The target was a PepSY domain-containing protein from Chloroflexota.

Target sequence: MDPKTIKSISAQIYRQFPEMSGIAPKVRARPVPESQRAFKKPAAPTYLLNYQTKAALPEGKSISRWVRVVVDAQGKIIKITTSH

Starting nanobody binder, numbered sequentially along the chain: QVQLQESGGGLVQAGGSLRLSCAASGNSFSNYRYGWYRQAPGKERELVASIAPGMRPDYADSVKGRFTISRDNAKNTVYLQMNSLKPEDTAVYYCAATRIRRTGSTREIDYRFDYWGQGTQVTVSS

Folding the sequences together gives this model.
């Protein structure tokens, strides 16, 4: 995935989730689901961007905070999942 | 599950302002992500603004600084305040909604909208 596209997506994510500002996402290509391959449909790849940080809790504990973003090959957001 | 009705469209001069309203009926107004879309003749429908609980609003670059999306939970209504209107803002404006799904402590927000209003025409003259 193009670095400029990652920057564009990240800027949108930082606006919507300020706690993720400055966090570089881990980027993975998503596999095409088996049902789509069975139909031999042309399927454009999608990508998962994972933004993660830790928030401090009382008594020295911490909790992982994450935002996972599914995008198409052009960087259009399809879905967001959060650790709320 | 949710029904959407837009209002507030009309004819306005360039530089003017207009406020669109989207009345939502049904259950659980606060459990939805709402968006305003627009479609000009011969063009694809585009997202203008969106709002969801726990997220800051998002805007298309072409409307940033001019348009503001908001919600009033007491009135079950979503608004789009449009200032400094330009002729290129001429379009049919649609309110849209999708349910935010929860699984344990996680929330899933689909960027495809499931529910749509009928649209309201906004025309900006030079």
């Amino acid at each position: 995935m193009d670095p400029k596209t990652i920057k564009s997506i990240s800027a949108q994510i930082y606006r919507q989730f300020p706690e993720m500002s400055g966090i570089a996402p881990k980027v993975r290509a998503r596999p095409v689901p088996e049902s789509q391959r069975a139909f031999k449909k042309p399927a454009a790849p999608t990508y998962l961007l994972n933004y993660q940080t830790k928030a401090a809790l009382p008594e020295g504990k911490s909790i992982s905070r994450w935002v996972r973003v599914v995008v198409d090959a052009q960087g259009k957001i399809i879905k967001i999942t959060t650790s709320h | 599950q949710v029904q959407l009705q837009e209002s507030g469209g009309g004819l306005v001069q360039a530089g003017g302002s207009l406020r669109l309203s989207c009345a939502a009926s049904g259950n659980s107004f606060s459990n939805y992500r709402y968006g305003w879309y627009r479609q000009a003749p011969g063009k694809e429908r585009e997202l203008v603004a969106s709002i969801a609980p726990g997220m800051r609003p998002d805007y298309a670059d072409s409307v940033k600084g001019r348009f503001t999306i908001s919600r009033d939970n007491a009135k079950n209504t979503v608004y789009l305040q449009m200032n400094s209107l330009k002729p290129e803002d001429t379009a049919v404006y649609y309110c849209a909604a999708t349910r935010i799904r929860r699984t344990g402590s996680t929330r899933e927000i689909d960027y495809r909208f499931d529910y749509w209003g009928q649209g309201t025409q906004v025309t900006v003259s030079s």

All structures and binding outcomes described here were predicted by computation, and none was measured in an assay.

The first step introduced S105D in the binder's CDR3, where serine formed a backbone hydrogen bond with target H84. The predicted hold on the target was essentially unchanged, and the starting design remained the running best. Aspartate kept the bond, probably because it involved only main-chain atoms.

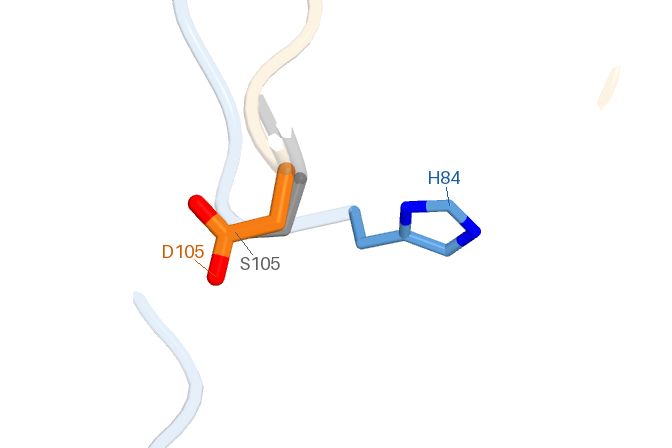
S105D beside target H84, with the old side chain in gray, the new one in orange and target residues in blue. Here and below, any dashes link polar atoms that lie close in one sampled model; some don't hold up in repeat predictions, and the text doesn't count them.

Step 2 combined M55S+D110Y+Y111L. In CDR2, M55 lay against target Q16 and F17. In CDR3, D110 grazed target I78 and K79, while Y111 covered I77, I78 and I80 and hydrogen-bonded to Q16 and the I78 backbone. In a word, predicted binding was worse. No reliable complex emerged, possibly because two packing side chains shrank at once.

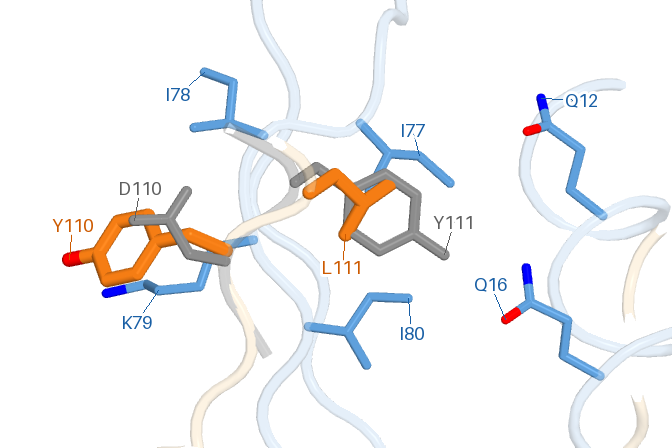
Y111L and D110Y with target Q16 and I77 to I80.

Step 3 tested D58K+R102S+T106Q. D58 in CDR2 formed a salt bridge with target R15 and also contacted Q12 and Q16. In CDR3, R102 had no consistent partner and T106 rested on target W66. The variant's modelled grip was looser than before. Q106 reached target T81 as well as W66, but K58 only brushed Q12, and binder M55, R56 and Y111 lost contacts. Reversing the charge opposite R15 was a plausible cause, though it was not tested alone.

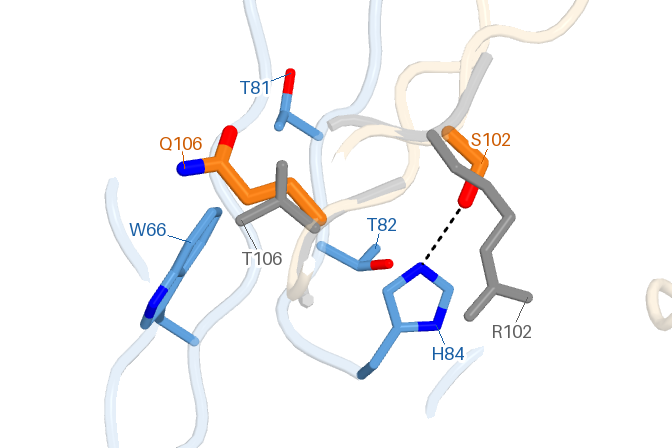
T106Q and R102S with target W66, T81, T82 and H84.

Step 4 applied M55Y alone, replacing the methionine that sat against target Q16 and F17. Introduced into the running best, it produced a large loss in predicted binding. The complex could not be modelled reliably, suggesting that a rigid aromatic ring did not fit where flexible methionine had.

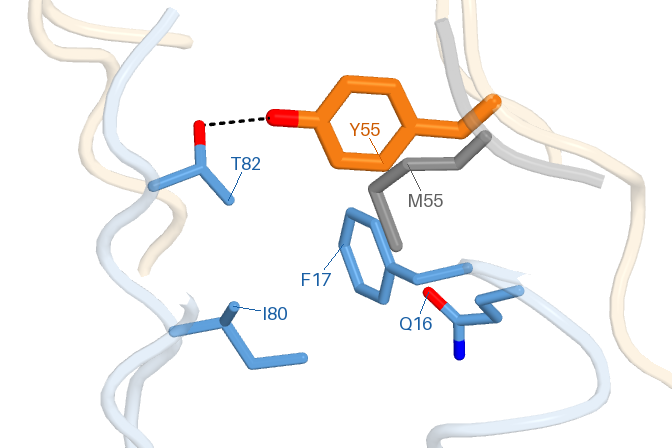
M55Y with target Q16, F17, I80 and T82.

In step 5, Y111F removed the hydroxyl from the binder tyrosine that hydrogen-bonded to target Q16 and covered I77, I78 and I80. The variant was expected to bind more tightly than the running best, and replaced it. F111 lost the Q16 bond but kept the isoleucine contacts and the backbone bond to I78. Binder R56 gained a hydrogen bond to the target R15 backbone, and binder K64 no longer lay near that like-charged arginine. A purely nonpolar ring may have suited the isoleucine patch while letting CDR2 settle differently.

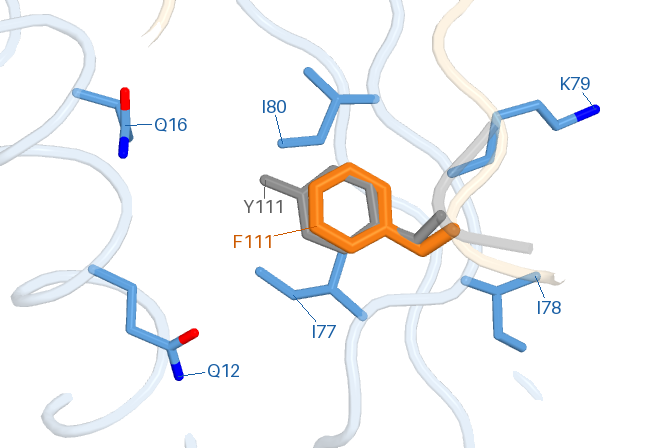
Y111F with target Q16, I77, I78 and I80.

Step 6 introduced R33Y at a CDR1 position with no lasting target contact. It appeared to leave predicted affinity much lower. Y33 also made no stable contact, but binder K64 and R112 now approached the like-charged target R15 and K79, respectively, hinting at an indirect effect.

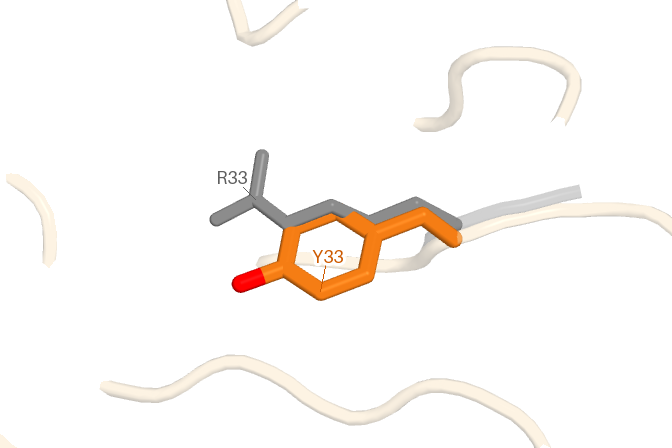
R33Y, with no target residue close enough to draw.

Step 7 combined D58P+S105F+D110S. Binder D58 supplied the salt bridge to target R15, while S105 lightly touched target T82 to H84 and D110 grazed I78 and K79. The predicted hold loosened sharply. F105 made a backbone bond with target H84, but P58 merely skimmed Q16 and S110 skimmed I78. As in step 3, loss of the salt bridge was a likely contributor.

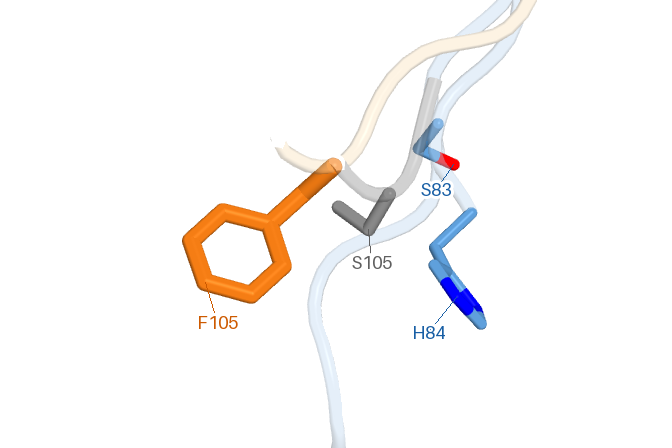
S105F with target S83 and H84.

Step 8 tested R56Q+E108Y+I109L. Binder R56 hydrogen-bonded to target R15 and Q16, E108 formed a salt bridge with K79, and I109 paired with the I80 backbone. The computed result was, in short, much worse. Q56 contacted target Q16 and P18, Y108 lay against T81, and L109 kept its backbone bond while adding packing against I80. This packing apparently did not compensate for losing the K79 salt bridge and the R15 hydrogen bond.

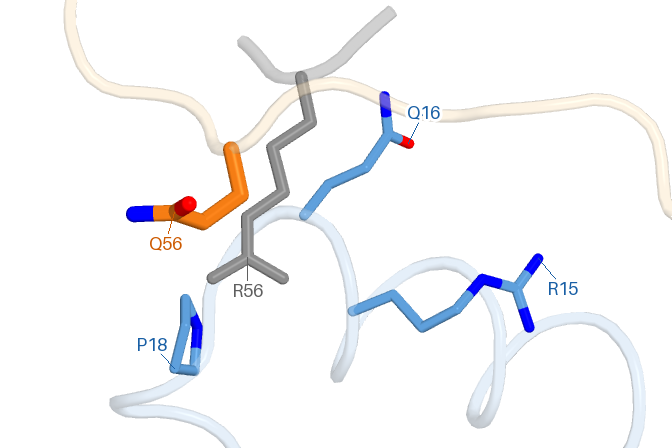
R56Q with target R15, Q16 and P18.

Step 9 altered CDR3 with R102I+G104P+T106I. Of the original residues, only T106 consistently met the target, at W66. The variant's predicted grip was tighter than before, and it became the running best. I106 lay against target W66 and T81, the backbones of binder I106 and T103 hydrogen-bonded to H84, and I102 and P104 brushed that histidine. Isoleucine plausibly offered the tryptophan more nonpolar surface, and proline may have stiffened the loop, but their contributions could not be separated.

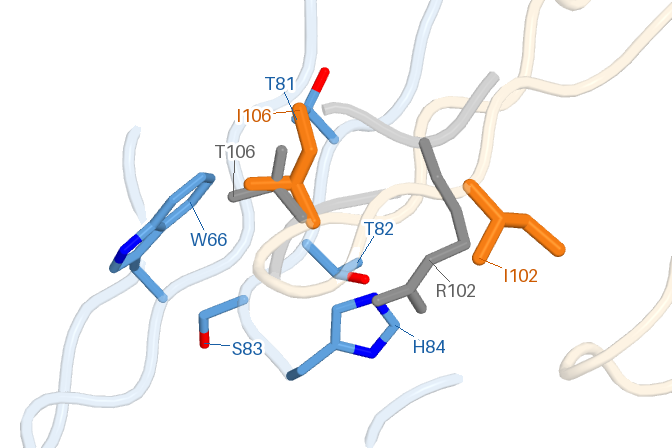
T106I and R102I with target W66 and T81 to H84.

Step 10 combined I102R+T103D+I109V. Binder I102 grazed target H84, the T103 backbone bonded to it, and I109 paired with the I80 backbone. Together, the substitutions produced a large loss in computed binding. No dependable binding mode was found, so the contacts could not explain the result.

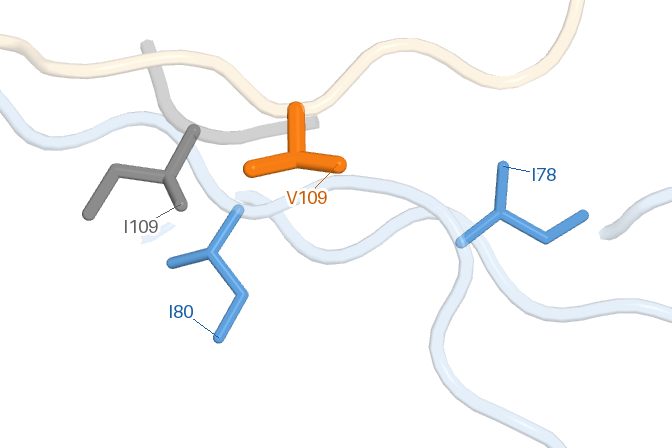
I109V with target I78 and I80.

In step 11, F113Y added a hydroxyl to a CDR3 residue that had no regular target partner. The variant was expected to bind far less tightly than the running best. Y113 had no partner either, leaving the loss unexplained by direct contacts.

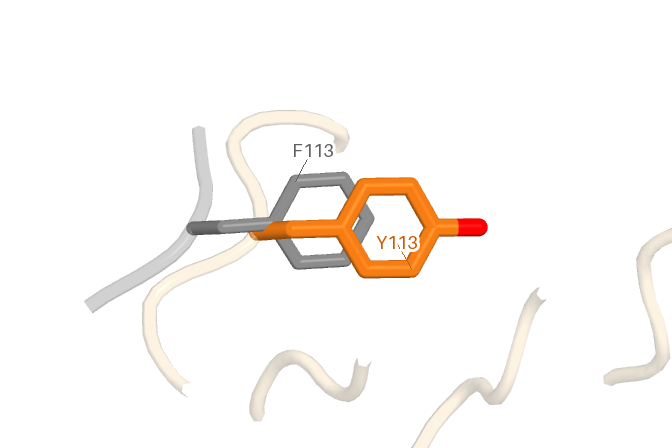
F113Y, with no target residue within drawing range.

Step 12 introduced G54H+T98S+D114T, the first in CDR2 and the others in CDR3, all at positions without persistent target contact. The combination seemed to leave predicted affinity higher and was carried forward. The new residues made no lasting target contacts, so any benefit was presumably indirect, perhaps through loop shape or charge.

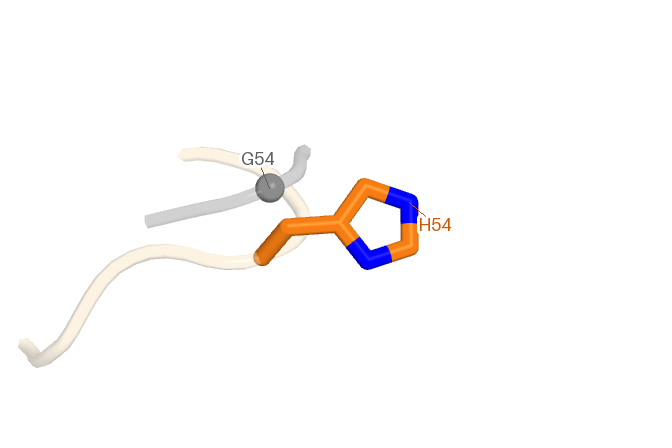
G54H, with no target residue near enough to show.

Step 13 tested M55Q+S105Q+I106Y. Binder M55 rested on target Q16 and F17, S105 bonded to the H84 backbone, and I106 contacted W66, T81 and H84. The modelled hold loosened. Y106 preserved the isoleucine's contacts, but Q55 only skimmed Q16 and F17, and Q105 lost the backbone bond. Polar glutamine may have been a poor substitute for methionine against the F17 ring.

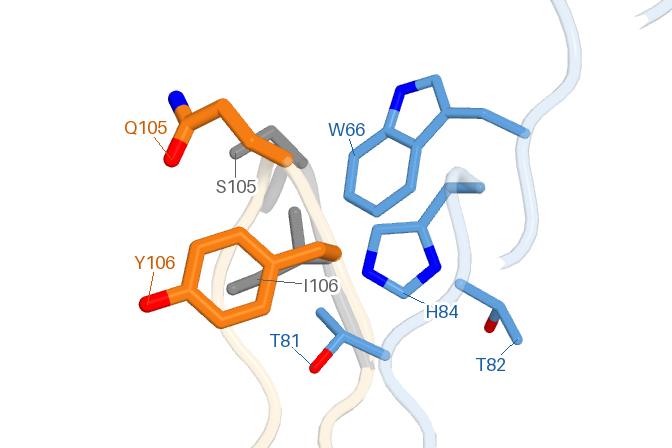
I106Y and S105Q with target W66, T81, T82 and H84.

Step 14 applied R33Y to the updated running best, in which binder R33 still had no stable target contact. The prediction, in a word, was worse. Y33 remained uninvolved, but binder E108 traded its salt bridge with target K79 for contacts with T81. As in step 6, R33 may have been helping to position the contacting loops.

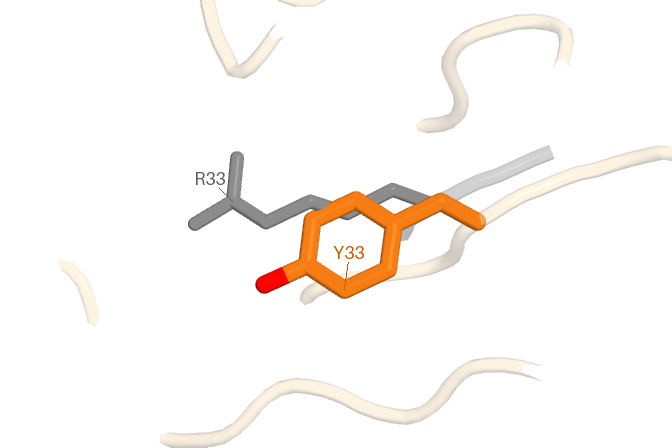
R33Y, with no target residue close enough to appear.

Step 15 combined R56P+P104G+I106T. Binder R56 lay against target R15 and bonded to Q16 through its backbone, P104 brushed H84, and I106 contacted W66, T81 and H84. The variant's computed grip was looser than before. P56 touched Q16 without a hydrogen bond, consistent with proline's lack of an amide hydrogen. T106 made only glancing contacts, and binder T103 lost its bond to H84. Reversing two substitutions from step 9 appeared to undo that step's added contacts, although R56P confounded the comparison.

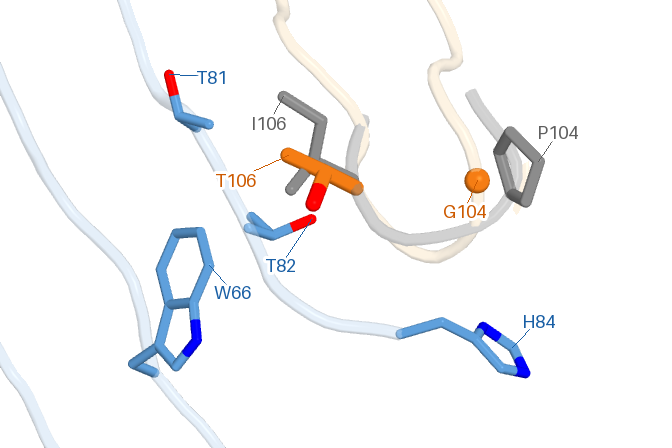
I106T and P104G with target W66, T81, T82 and H84.

Step 16 introduced S105D+I106P+R107Q. The backbones of binder S105 and I106 bonded to target H84 and that of R107 to T82, while the I106 side chain covered W66 and T81. The set produced a large loss in predicted binding, with no reliable complex. Since S105D had been neutral in an earlier background, the other two were likelier causes, particularly a proline within a hydrogen-bonded stretch.

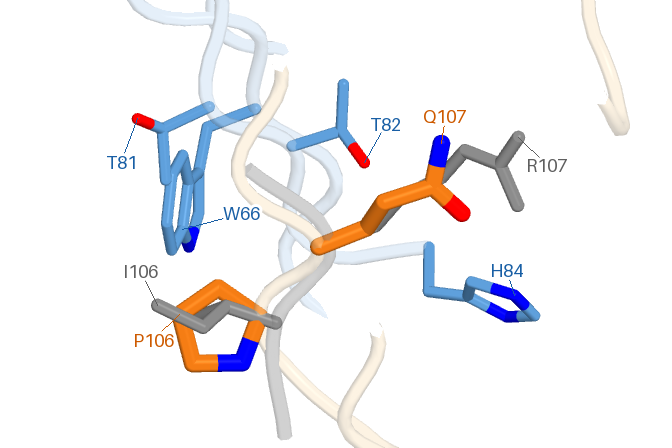
I106P and R107Q with target W66, T81, T82 and H84.

Step 17 applied F113Y to the current running best, where binder F113 again lacked a consistent target partner. The variant was expected to bind less tightly and was not kept. Y113 gained no stable contact, so the two losses with this substitution may have reflected a need for a nonpolar ring within the binder itself.

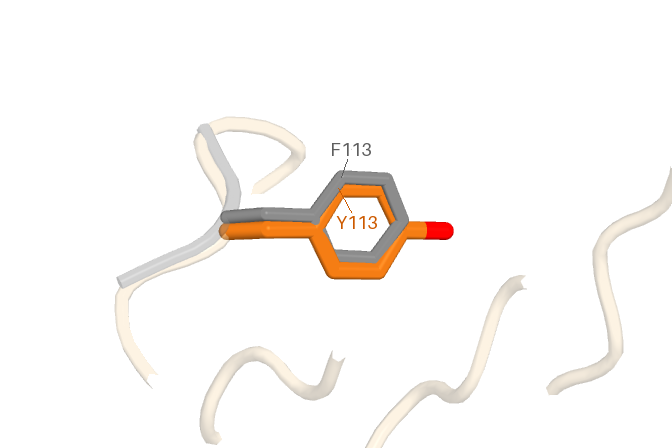
F113Y, with no target residue near enough to draw.

The best design overall came from step 12. It carried G54H+T98S+R102I+G104P+T106I+Y111F+D114T and was predicted to bind far better than the starting nanobody, with a confidently modelled interface.

Final sequence: QVQLQESGGGLVQAGGSLRLSCAASGNSFSNYRYGWYRQAPGKERELVASIAPHMRPDYADSVKGRFTISRDNAKNTVYLQMNSLKPEDTAVYYCAASRIRITPSIREIDFRFTYWGQGTQVTVSS

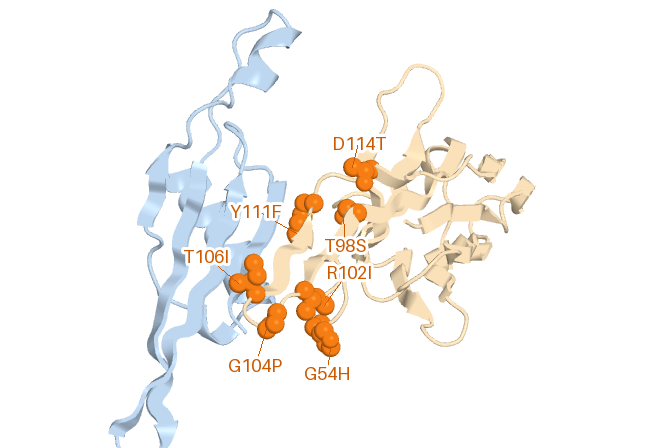
The final complex, with the target in pale blue, the binder in pale orange and side chains differing from the start as orange spheres.

The predictions favored a CDR3 that ran along the target's C-terminal strand, with the backbones of binder F111, I109, R107 and S105 bonding to target I78, I80, T82 and H84, respectively. Along this stretch, they favored phenylalanine at binder position 111 over the target's isoleucine patch and an acidic residue at 108 opposite K79. Isoleucine at 106, against target W66 and T81, was favored together with I102 and P104. In CDR2, the preferred residues were flexible, nonpolar M55 against target Q16 and F17, R56 bonding to Q16 through its backbone, and acidic D58 opposite R15.

The clearest substitutions to avoid, each unfavorable on its own, were tyrosines at binder positions 33, 55 and 113, even though only 55 lay directly against the target. Removing either salt bridge or placing proline at binder position 56 or 106 also accompanied weaker predicted binding, although these changes were tested only in combinations.